# Shaping an antibody against an anti-sigma-factor antagonist

The target is an anti-sigma-factor antagonist from Gammaproteobacteria, possibly a single domain of the full protein. Its binding site is a mostly helical surface that mixes hydrophobic side chains with serines and charged residues.

Target sequence: MANIFYISLPERFDFYHHKKFTNDYQKAFLEEDIKHLVLDFSRVLYIDSSALGMMVLLHRKALERQISTAIRGLHGQAEEIINIANMGRLYLVERDV

Starting antibody Fv: VH: QVQLQESGPGLVKPSETLSLTCTVSGFTDDFYLWHWVRQAPGKGLEWLGVIFFGELTVYNTPFTSRLTISVDTSKNQFSLKLSSVTAADTAVYYCARTEDGGIEHWGQGTLVTVSS VL: EIVLTQSPDFQSVTPKEKVTITCRASQSVSSALHWYQQKPDQSPKLLIKHASTLESGIPSRFSGSGSGTDFTLTINSLEAEDAATYYCQQDYMLKSTFGQGTKLEIK

Computed backbone of the complex, before any changes:
Amino acid sequence: MANIFYISLPERFDFYHHKKFTNDYQKAFLEEDIKHLVLDFSRVLYIDSSALGMMVLLHRKALERQISTAIRGLHGQAEEIINIANMGRLYLVERDV
Amino acid sequence: QVQLQESGPGLVKPSETLSLTCTVSGFTDDFYLWHWVRQAPGKGLEWLGVIFFGELTVYNTPFTSRLTISVDTSKNQFSLKLSSVTAADTAVYYCARTEDGGIEHWGQGTLVTVSS
Amino acid sequence: EIVLTQSPDFQSVTPKEKVTITCRASQSVSSALHWYQQKPDQSPKLLIKHASTLESGIPSRFSGSGSGTDFTLTINSLEAEDAATYYCQQDYMLKSTFGQGTKLEIK
Repeated sequence: MANIFYISLPERFDFYHHKKFTNDYQKAFLEEDIKHLVLDFSRVLYIDSSALGMMVLLHRKALERQISTAIRGLHGQAEEIINIANMGRLYLVERDV
Repeated sequence: QVQLQESGPGLVKPSETLSLTCTVSGFTDDFYLWHWVRQAPGKGLEWLGVIFFGELTVYNTPFTSRLTISVDTSKNQFSLKLSSVTAADTAVYYCARTEDGGIEHWGQGTLVTVSS
Repeated sequence: EIVLTQSPDFQSVTPKEKVTITCRASQSVSSALHWYQQKPDQSPKLLIKHASTLESGIPSRFSGSGSGTDFTLTINSLEAEDAATYYCQQDYMLKSTFGQGTKLEIK
């Protein structure tokens, strides 16, 4: 059983992705013994304010379940937005390996 | 039906702090974005800043040293404080909410006049 | 800072005609561009979100198009009630800006 669940985000993580994103993290919450949820931004070229709202909501649902949240693969516009919004207060921003 | 209502003093003296409160019906969903926008008389709309559920703030660059946006979820309210005001800060101030794109809900606006 | 420039600043139009308002961004905002209508002494009202998505409750005569730097609001078959000031707004990097506005009057 994996203790870490990865969600791979698309090139455009925006308003139109909210259904897919919600389905993905709901599947993560069904995993037995999940402790860490990691959002993979490696393909993300664009993120908007709706996506940030979805990330805040995910963090709170994960916190209720004692699941930690992290981000990896940040670059470009998405990295700048994550920094401007100070999302590091909610998500551990991992370095590339 | 979401309603937003601005409240606060309509007159503020120069160099003092402008303080407004937005009361929100149905202040229950944490992923909403909460904005302040202003409009000087006869002028266009000017975005001031946004807060995400009381934790994260982003301000328009000219206002970063003077502007504070905060949330009181126990009262279904979020607030604006703008320090060191001048006559240039005279405007109608709107509170507003983004749900899933753009600004879907606006308060009725409140005029704040900065005058000695 | 991303500057939005609307064109025209002012337009006087005949009812039932097609109206086009443009918004040009100083750099790409992808589809993070929204349109508002504001009547005198009223709050702005969202018409179009994400460049082309019609907001619930807005008449189908309103439409939006564009991506990147060039955006258009179209009103097909203008009605008298459409006399208002129209604004575009971007929120691409969370720091939002508005266009200067386009005022429409009915002849």

Antibody residues are marked HC for the heavy chain or LC for the light chain, and are numbered sequentially along each chain. Unmarked residues belong to the target. Every structure and binding outcome here comes from computation, with nothing measured at the bench. Each step is compared with the working design, the best variant so far.

## 1. LC H50W

What happens when tryptophan replaces this CDR-L2 histidine?

Prediction: The variant is expected to be a weaker binder. LC H50 rests against the aromatic pair F15 and Y16. The tryptophan variant cannot be placed reliably, so crowding by the larger ring is only a guess. Histidine stays.

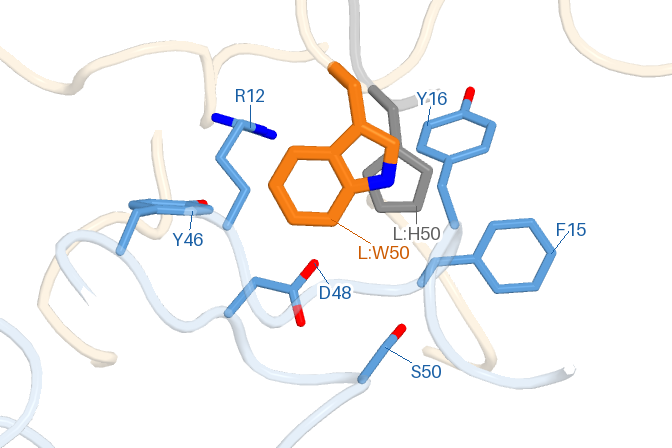
LC H50W near R12, F15, Y16 and Y46, with the old side chain gray, the new one orange and target residues blue. The close-ups each come from a single predicted structure, whose polar contacts are dashed; the text counts only contacts that most of the models share.

## 2. HC L56I

Does it matter where this CDR-H2 side chain branches?

Prediction: Predicted affinity hardly changes. Leucine contacts N86, R89 and L90, while isoleucine lies against A85. Backbone hydrogen bonds from HC E55 to R89 and HC D100 to S50 also disappear, at no evident net cost. The working design keeps leucine.

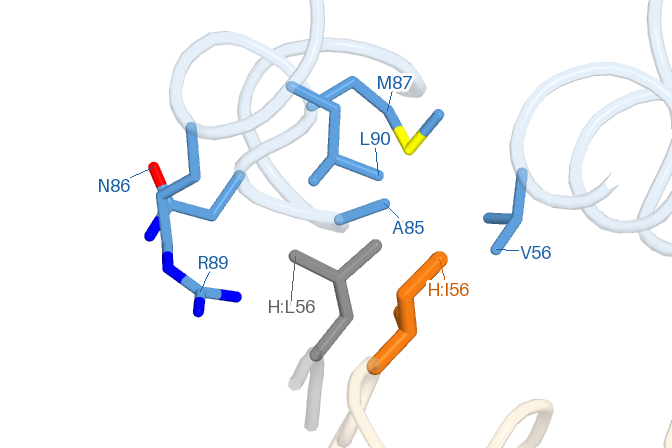
HC L56I among target residues A85, N86, R89 and L90.

## 3. HC E99G

What if a CDR-H3 glutamate is cut back to glycine?

Prediction: Predicted affinity increases, and HC E99G enters the working design. The glutamate has no consistent partner, and glycine only grazes S50. Contacts are even lost, between HC F31 and L57, HC L33 and S49, and HC E55 and R89, so they do not explain the gain. Removing an unpaired charge or freeing the loop's backbone may be what helps.

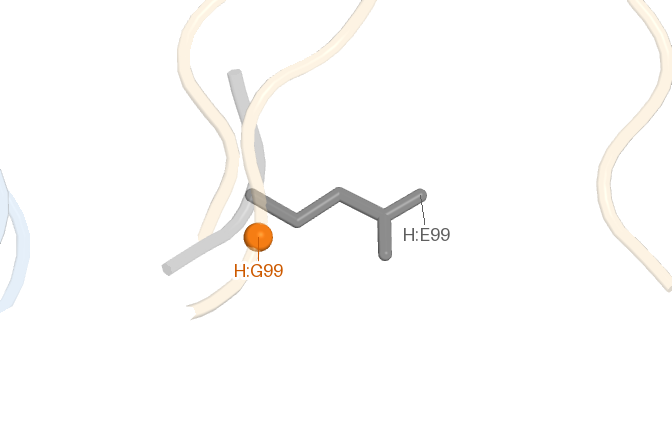
HC E99G, with no target residue near enough to be drawn.

## 4. LC M93L

How does leucine compare with methionine in CDR-L3?

Prediction: The two are expected to bind about equally well. Both touch Q77 and E80, with leucine exchanging I81 for I84, and HC G101 gains a backbone hydrogen bond to S50. Either medium-sized hydrophobic side chain seems to serve, and methionine remains.

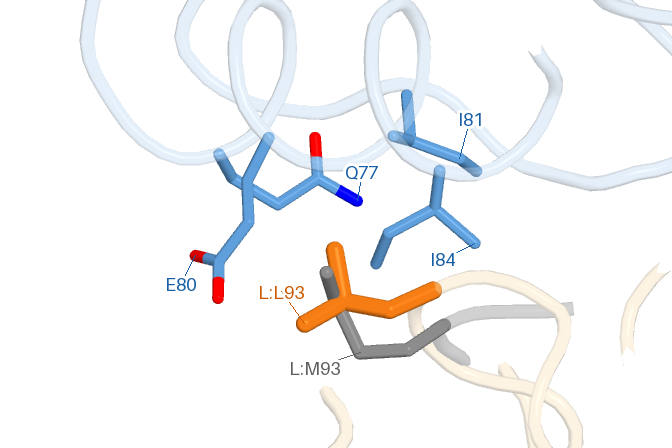
LC M93L beside target Q77, E80, I81 and I84.

## 5. LC D91T

What follows when this CDR-L3 aspartate becomes threonine?

Prediction: The predicted effect is negative, so aspartate is retained. LC D91 hydrogen-bonds to S49. Threonine may be unable to reproduce that carboxylate-to-hydroxyl pairing, although its modelled position is too uncertain to tell.

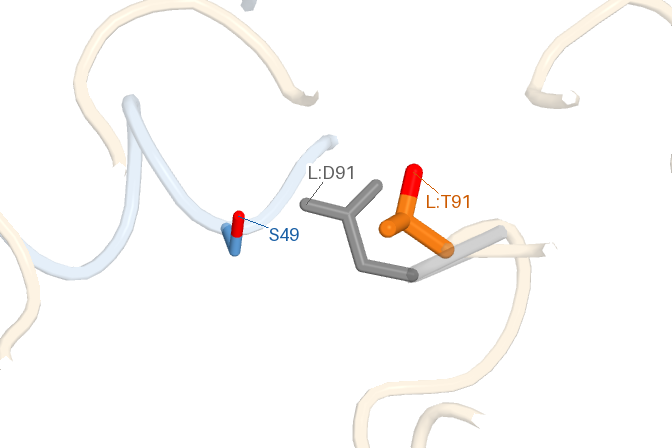
LC D91T next to target S49.

## 6. LC T53Y and LC L94F

What do aromatic rings in CDR-L2 and CDR-L3 do together?

Prediction: The predicted effect is neutral, and neither mutation is kept. LC Y53 lies against F15, whereas threonine hydrogen-bonds to Y16. LC F94 holds leucine's contacts with S49, L52 and I81 but misses A85, and LC M93 leaves E80. A neutral pair can hide opposing effects, so this says little about either mutation alone.

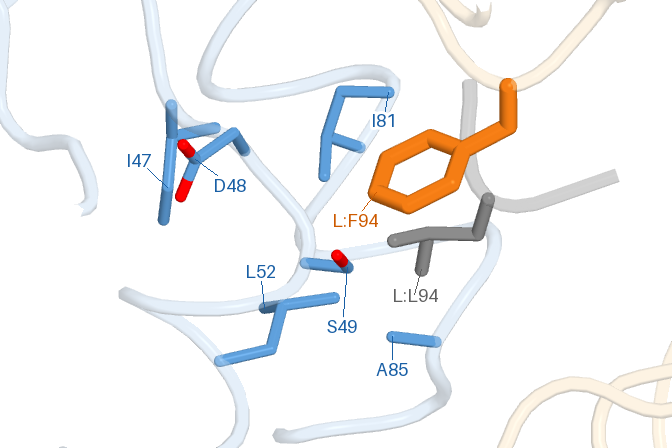
LC L94F with target S49, L52, I81 and A85.

## 7. HC F52L

What if leucine takes the place of this CDR-H2 ring?

Prediction: Predicted affinity stays about level. Phenylalanine touches L52, while leucine finds no lasting partner, and the hydrogen bond from LC D91 to S49 is lost. The ring appears dispensable here, but the working design is unchanged.

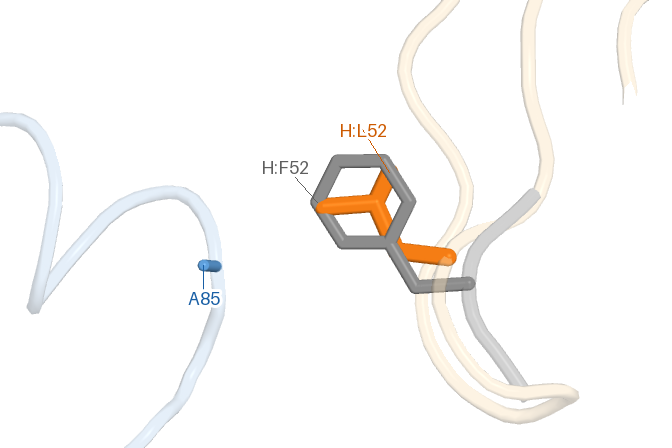
HC F52L near target A85, with the old binder superimposed on the new pose.

## 8. LC K49F

How does the design respond when a framework lysine becomes phenylalanine?

Prediction: It is predicted to bind much as before. A glancing contact moves from F15 to Y16. LC H50 leaves F15 and hydrogen-bonds to D48, while HC L33 meets S49 and LC A32 meets Y46. These rearrangements apparently balance out, and lysine stays.

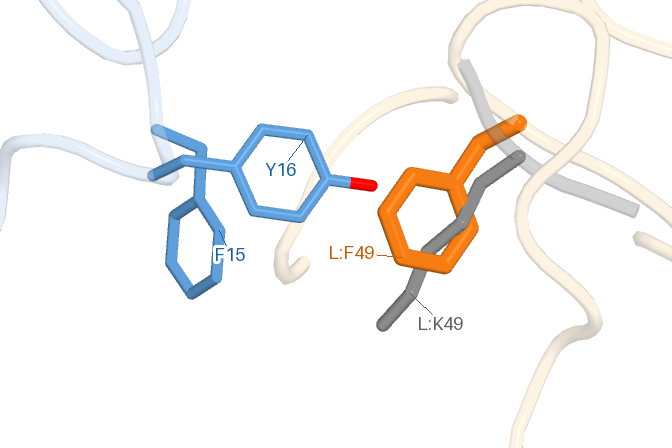
LC K49F alongside target F15 and Y16.

## 9. LC T53I

Does this CDR-L2 position prefer a hydroxyl or a hydrocarbon?

Prediction: Expected binding is similar with either. Threonine hydrogen-bonds to Y16, and isoleucine sits against both F15 and Y16. Nonpolar contact plausibly compensates for the missing bond. The mutation is not carried forward.

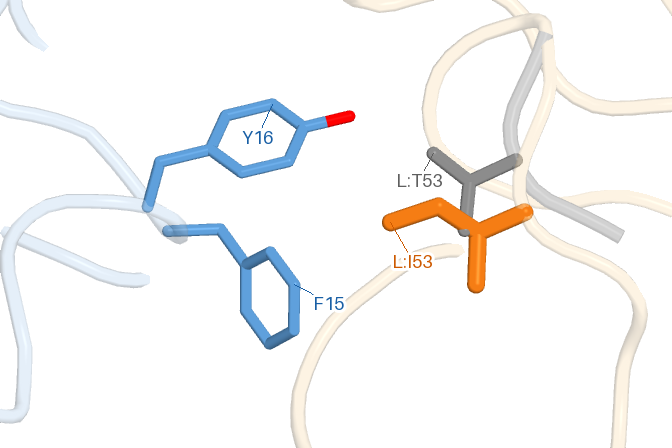
LC T53I beside the target's F15 and Y16 rings.

## 10. LC S31E

What does a negative charge do in CDR-L1?

Prediction: It makes little difference to predicted affinity. Serine's hydrogen bond to R12 becomes a salt bridge, and HC F31 picks up V56. The glutamate also lies near the negatively charged D14, so repulsion may cancel the attraction. Serine remains.

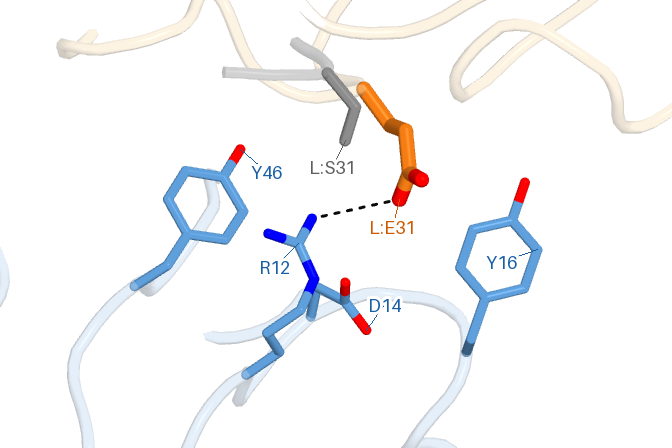
LC S31E with target R12, D14, Y16 and Y46.

## 11. LC K49V and LC Y92K

What if the framework loses a lysine while CDR-L3 gains one?

Prediction: This variant is predicted to bind far worse and is set aside. Beforehand, LC K49 only brushes F15, while LC Y92 rests on Y46 and Q77. No dependable structure emerges for the variant. Losing the tyrosine is the likelier cause, but the pair does not isolate it.

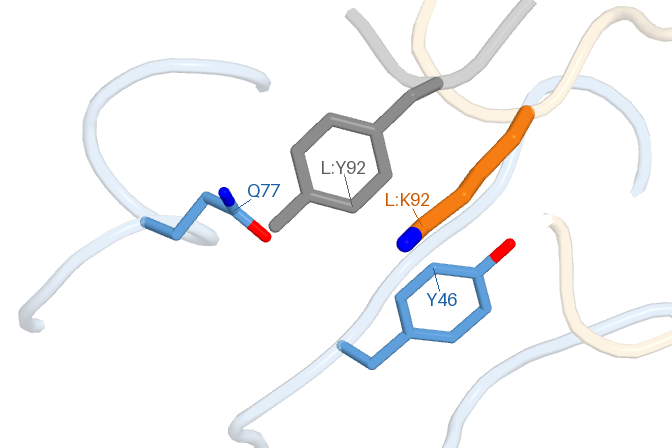
LC Y92K near target Y46 and Q77.

## 12. HC L33P

What does proline do in place of this CDR-H1 leucine?

Prediction: The variant is expected to be a much stronger binder and becomes the working design. Leucine scarcely reaches S49, whereas proline fits against S49 and S50. Its neighbours engage too, HC F31 with F15 and H18, and HC Y32 with F15. Meanwhile LC S30 and LC S31 lose their hydrogen bonds to R12, and LC S30 leaves Y46. Proline restricts the backbone, so it may hold the loop in a shape that presents its aromatic rings to the target.

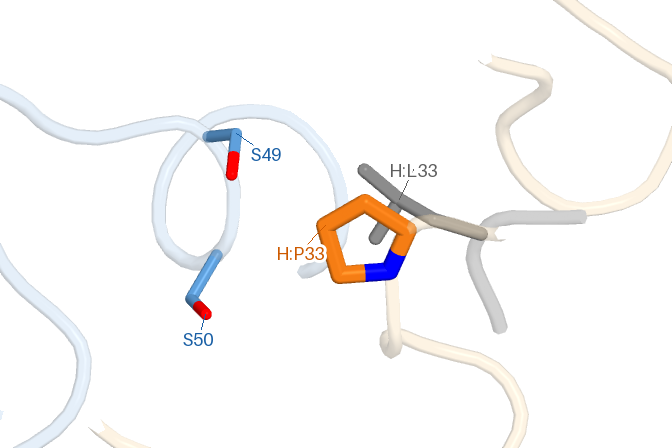
HC L33P beside target S49 and S50.

## 13. HC P33Q and HC F53D

How do polar side chains fare at these CDR-H1 and CDR-H2 positions?

Prediction: Predicted affinity decreases, and both mutations are dropped. HC Q33 replaces proline's packing with hydrogen bonds to S49, and HC D53 replaces the ring's contact with R60 by a salt bridge. Among other shifts, HC F31 and HC Y32 come away from F15, and HC F31 returns to L57. Polar groups pay a price for shedding water, and the new bonds may not cover both that and the lost packing.

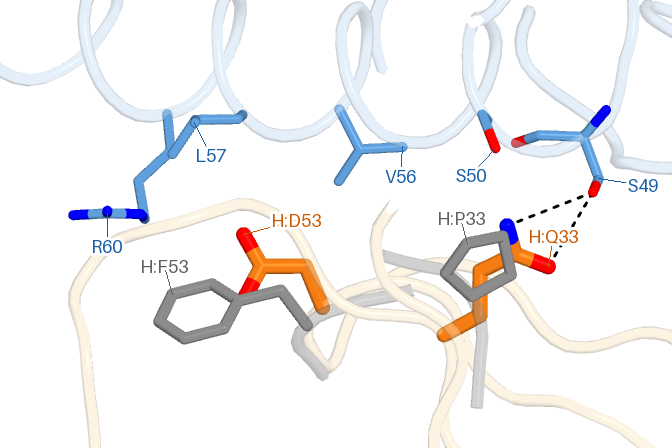
HC P33Q and HC F53D with target S49, S50, V56, L57 and R60.

## 14. HC F52I and HC F53G

What happens when both neighbouring CDR-H2 rings are removed?

Prediction: The antibody is predicted to bind more tightly, and both mutations join the working design. HC F52 by now touches S49, L52, G53 and V56 on the target, and isoleucine keeps S49 and L52. HC G53 engages R60 through a backbone hydrogen bond in place of ring packing. HC V58 shifts from A85 to I84, which LC K95 releases. Less bulk may let the loop settle better, though neither mutation can take the credit alone.

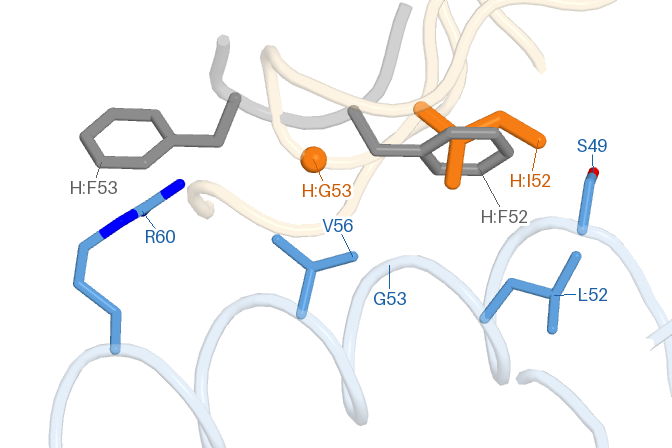
HC F52I and HC F53G with target S49, L52, G53, V56 and R60.

## 15. HC G53S

What if that glycine grows into a serine?

Prediction: Modelled affinity is essentially unchanged. Serine preserves the backbone bond to R60, touches V56 and hydrogen-bonds to the backbone of target G53. A small side chain seems to fit without adding a clear benefit, so glycine stays.

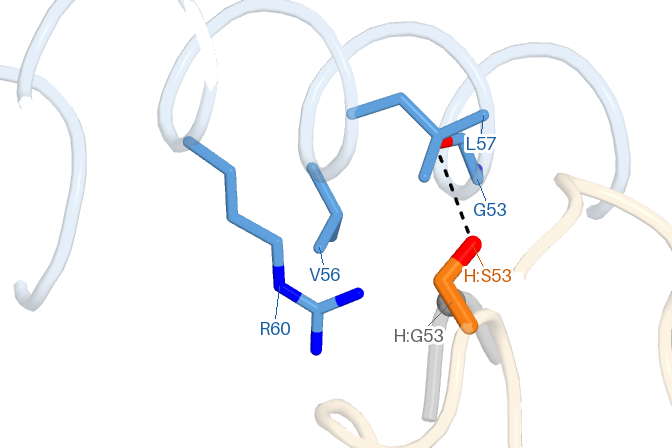
HC G53S near target G53, V56, L57 and R60.

## 16. LC L94F

How does this phenylalanine behave alone, in the present working design?

Prediction: The predicted effect is strongly negative, and leucine is kept. Leucine nestles among S49, L52, I81 and I84, while the ring retains only L52 and I81. HC V58 loses I84, LC Y92 loses Y46, and HC D100 loses its backbone bond to Y16, although HC G99 gains one to S50. The ring may wedge the surfaces apart. The contrast with step 6 could reflect the altered heavy chain or the absence of LC T53Y.

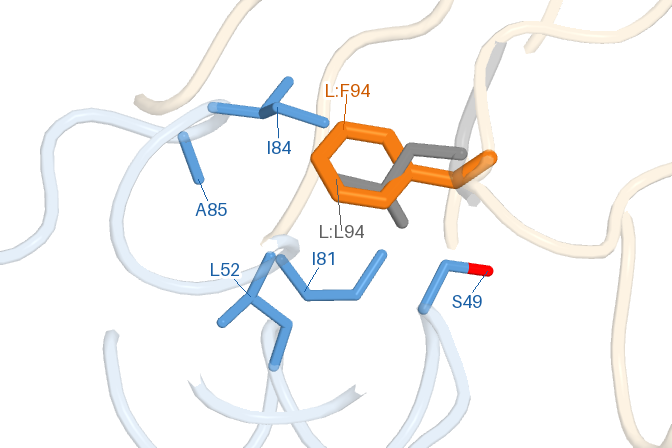
LC L94F among target S49, L52, I81, I84 and A85.

## 17. LC S31T

Does an extra methyl group in CDR-L1 matter?

Prediction: The variant is expected to bind about as well. Serine and threonine both merely skim R12, which suggests this position now contributes little. The working design keeps serine.

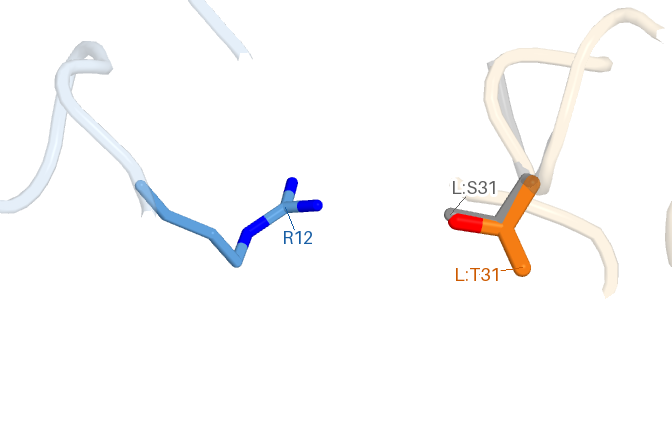
LC S31T next to target R12.

## 18. HC T98E and LC L94K

What comes of an acid in CDR-H3 and a base in CDR-L3?

Prediction: The variant is predicted to bind far more weakly, and neither mutation is adopted. HC T98 lightly touches S49 and S50, and glutamate grazes only S49. LC K94 contacts D48, S49 and I81 and bonds to the I47 backbone, but gives up leucine's hold on L52 and I84. HC P33 also loses S50, LC Y92 loses Y46, and HC D100 loses its backbone bond to Y16. Placing charge in a hydrophobic patch is probably costly, though either mutation could contribute.

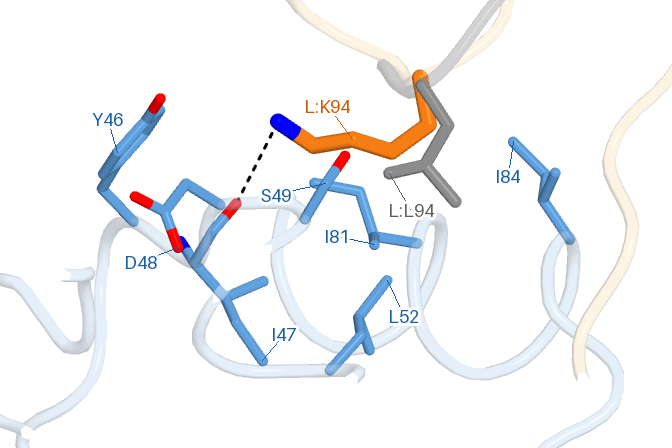
LC L94K with target I47, D48, S49, L52, I81 and I84.

## What this target wants from a binder

The best design overall carries HC L33P, HC F52I, HC F53G and HC E99G, and is predicted to bind far better than the start, with a confidently modelled interface.

Final sequence: VH: QVQLQESGPGLVKPSETLSLTCTVSGFTDDFYPWHWVRQAPGKGLEWLGVIIGGELTVYNTPFTSRLTISVDTSKNQFSLKLSSVTAADTAVYYCARTGDGGIEHWGQGTLVTVSS VL: EIVLTQSPDFQSVTPKEKVTITCRASQSVSSALHWYQQKPDQSPKLLIKHASTLESGIPSRFSGSGSGTDFTLTINSLEAEDAATYYCQQDYMLKSTFGQGTKLEIK

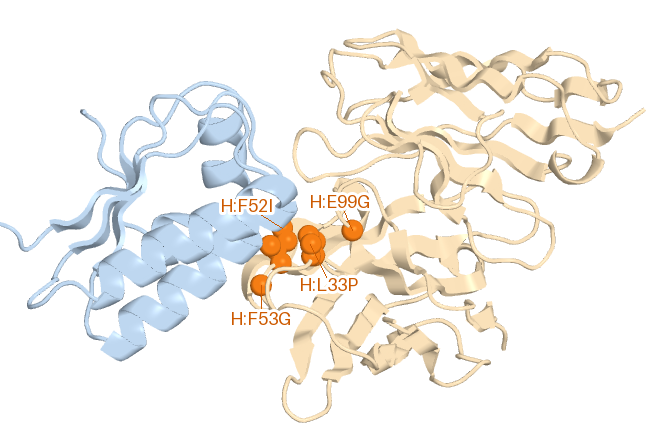
The whole final complex, with the target pale blue, the binder pale orange and side chains that differ from the start as orange spheres.

In the heavy chain, the predictions favor proline at HC 33 against S49 and S50, with aromatic HC F31 and HC Y32 on F15. They favor glycine over glutamate at HC 99, beside HC D100, which hydrogen-bonds to Y16. In CDR-H2 they favor isoleucine at HC 52 paired with a small residue at HC 53 whose backbone reaches R60. Nearby, HC E55 forms salt bridges with R60 and R89, while HC L56 and HC V58 cover V56, M87 and I84.

In the light chain, CDR-L3 carries the modelled interface. The favored arrangement has tyrosine at LC 92 on Y46 and Q77, methionine or leucine at LC 93, and leucine at LC 94 against L52, I81 and I84. LC H50 and LC D91 are preferred to the replacements tried, while LC 31 and LC 53 are more permissive.

The predictions argue against bulk at LC 94 in the final design and, less certainly because those mutations come in pairs, against charge at LC 92, LC 94 or HC 98. Overall they favor loops that fit the helical surface over extra hydrogen bonds or salt bridges gained at the expense of packing.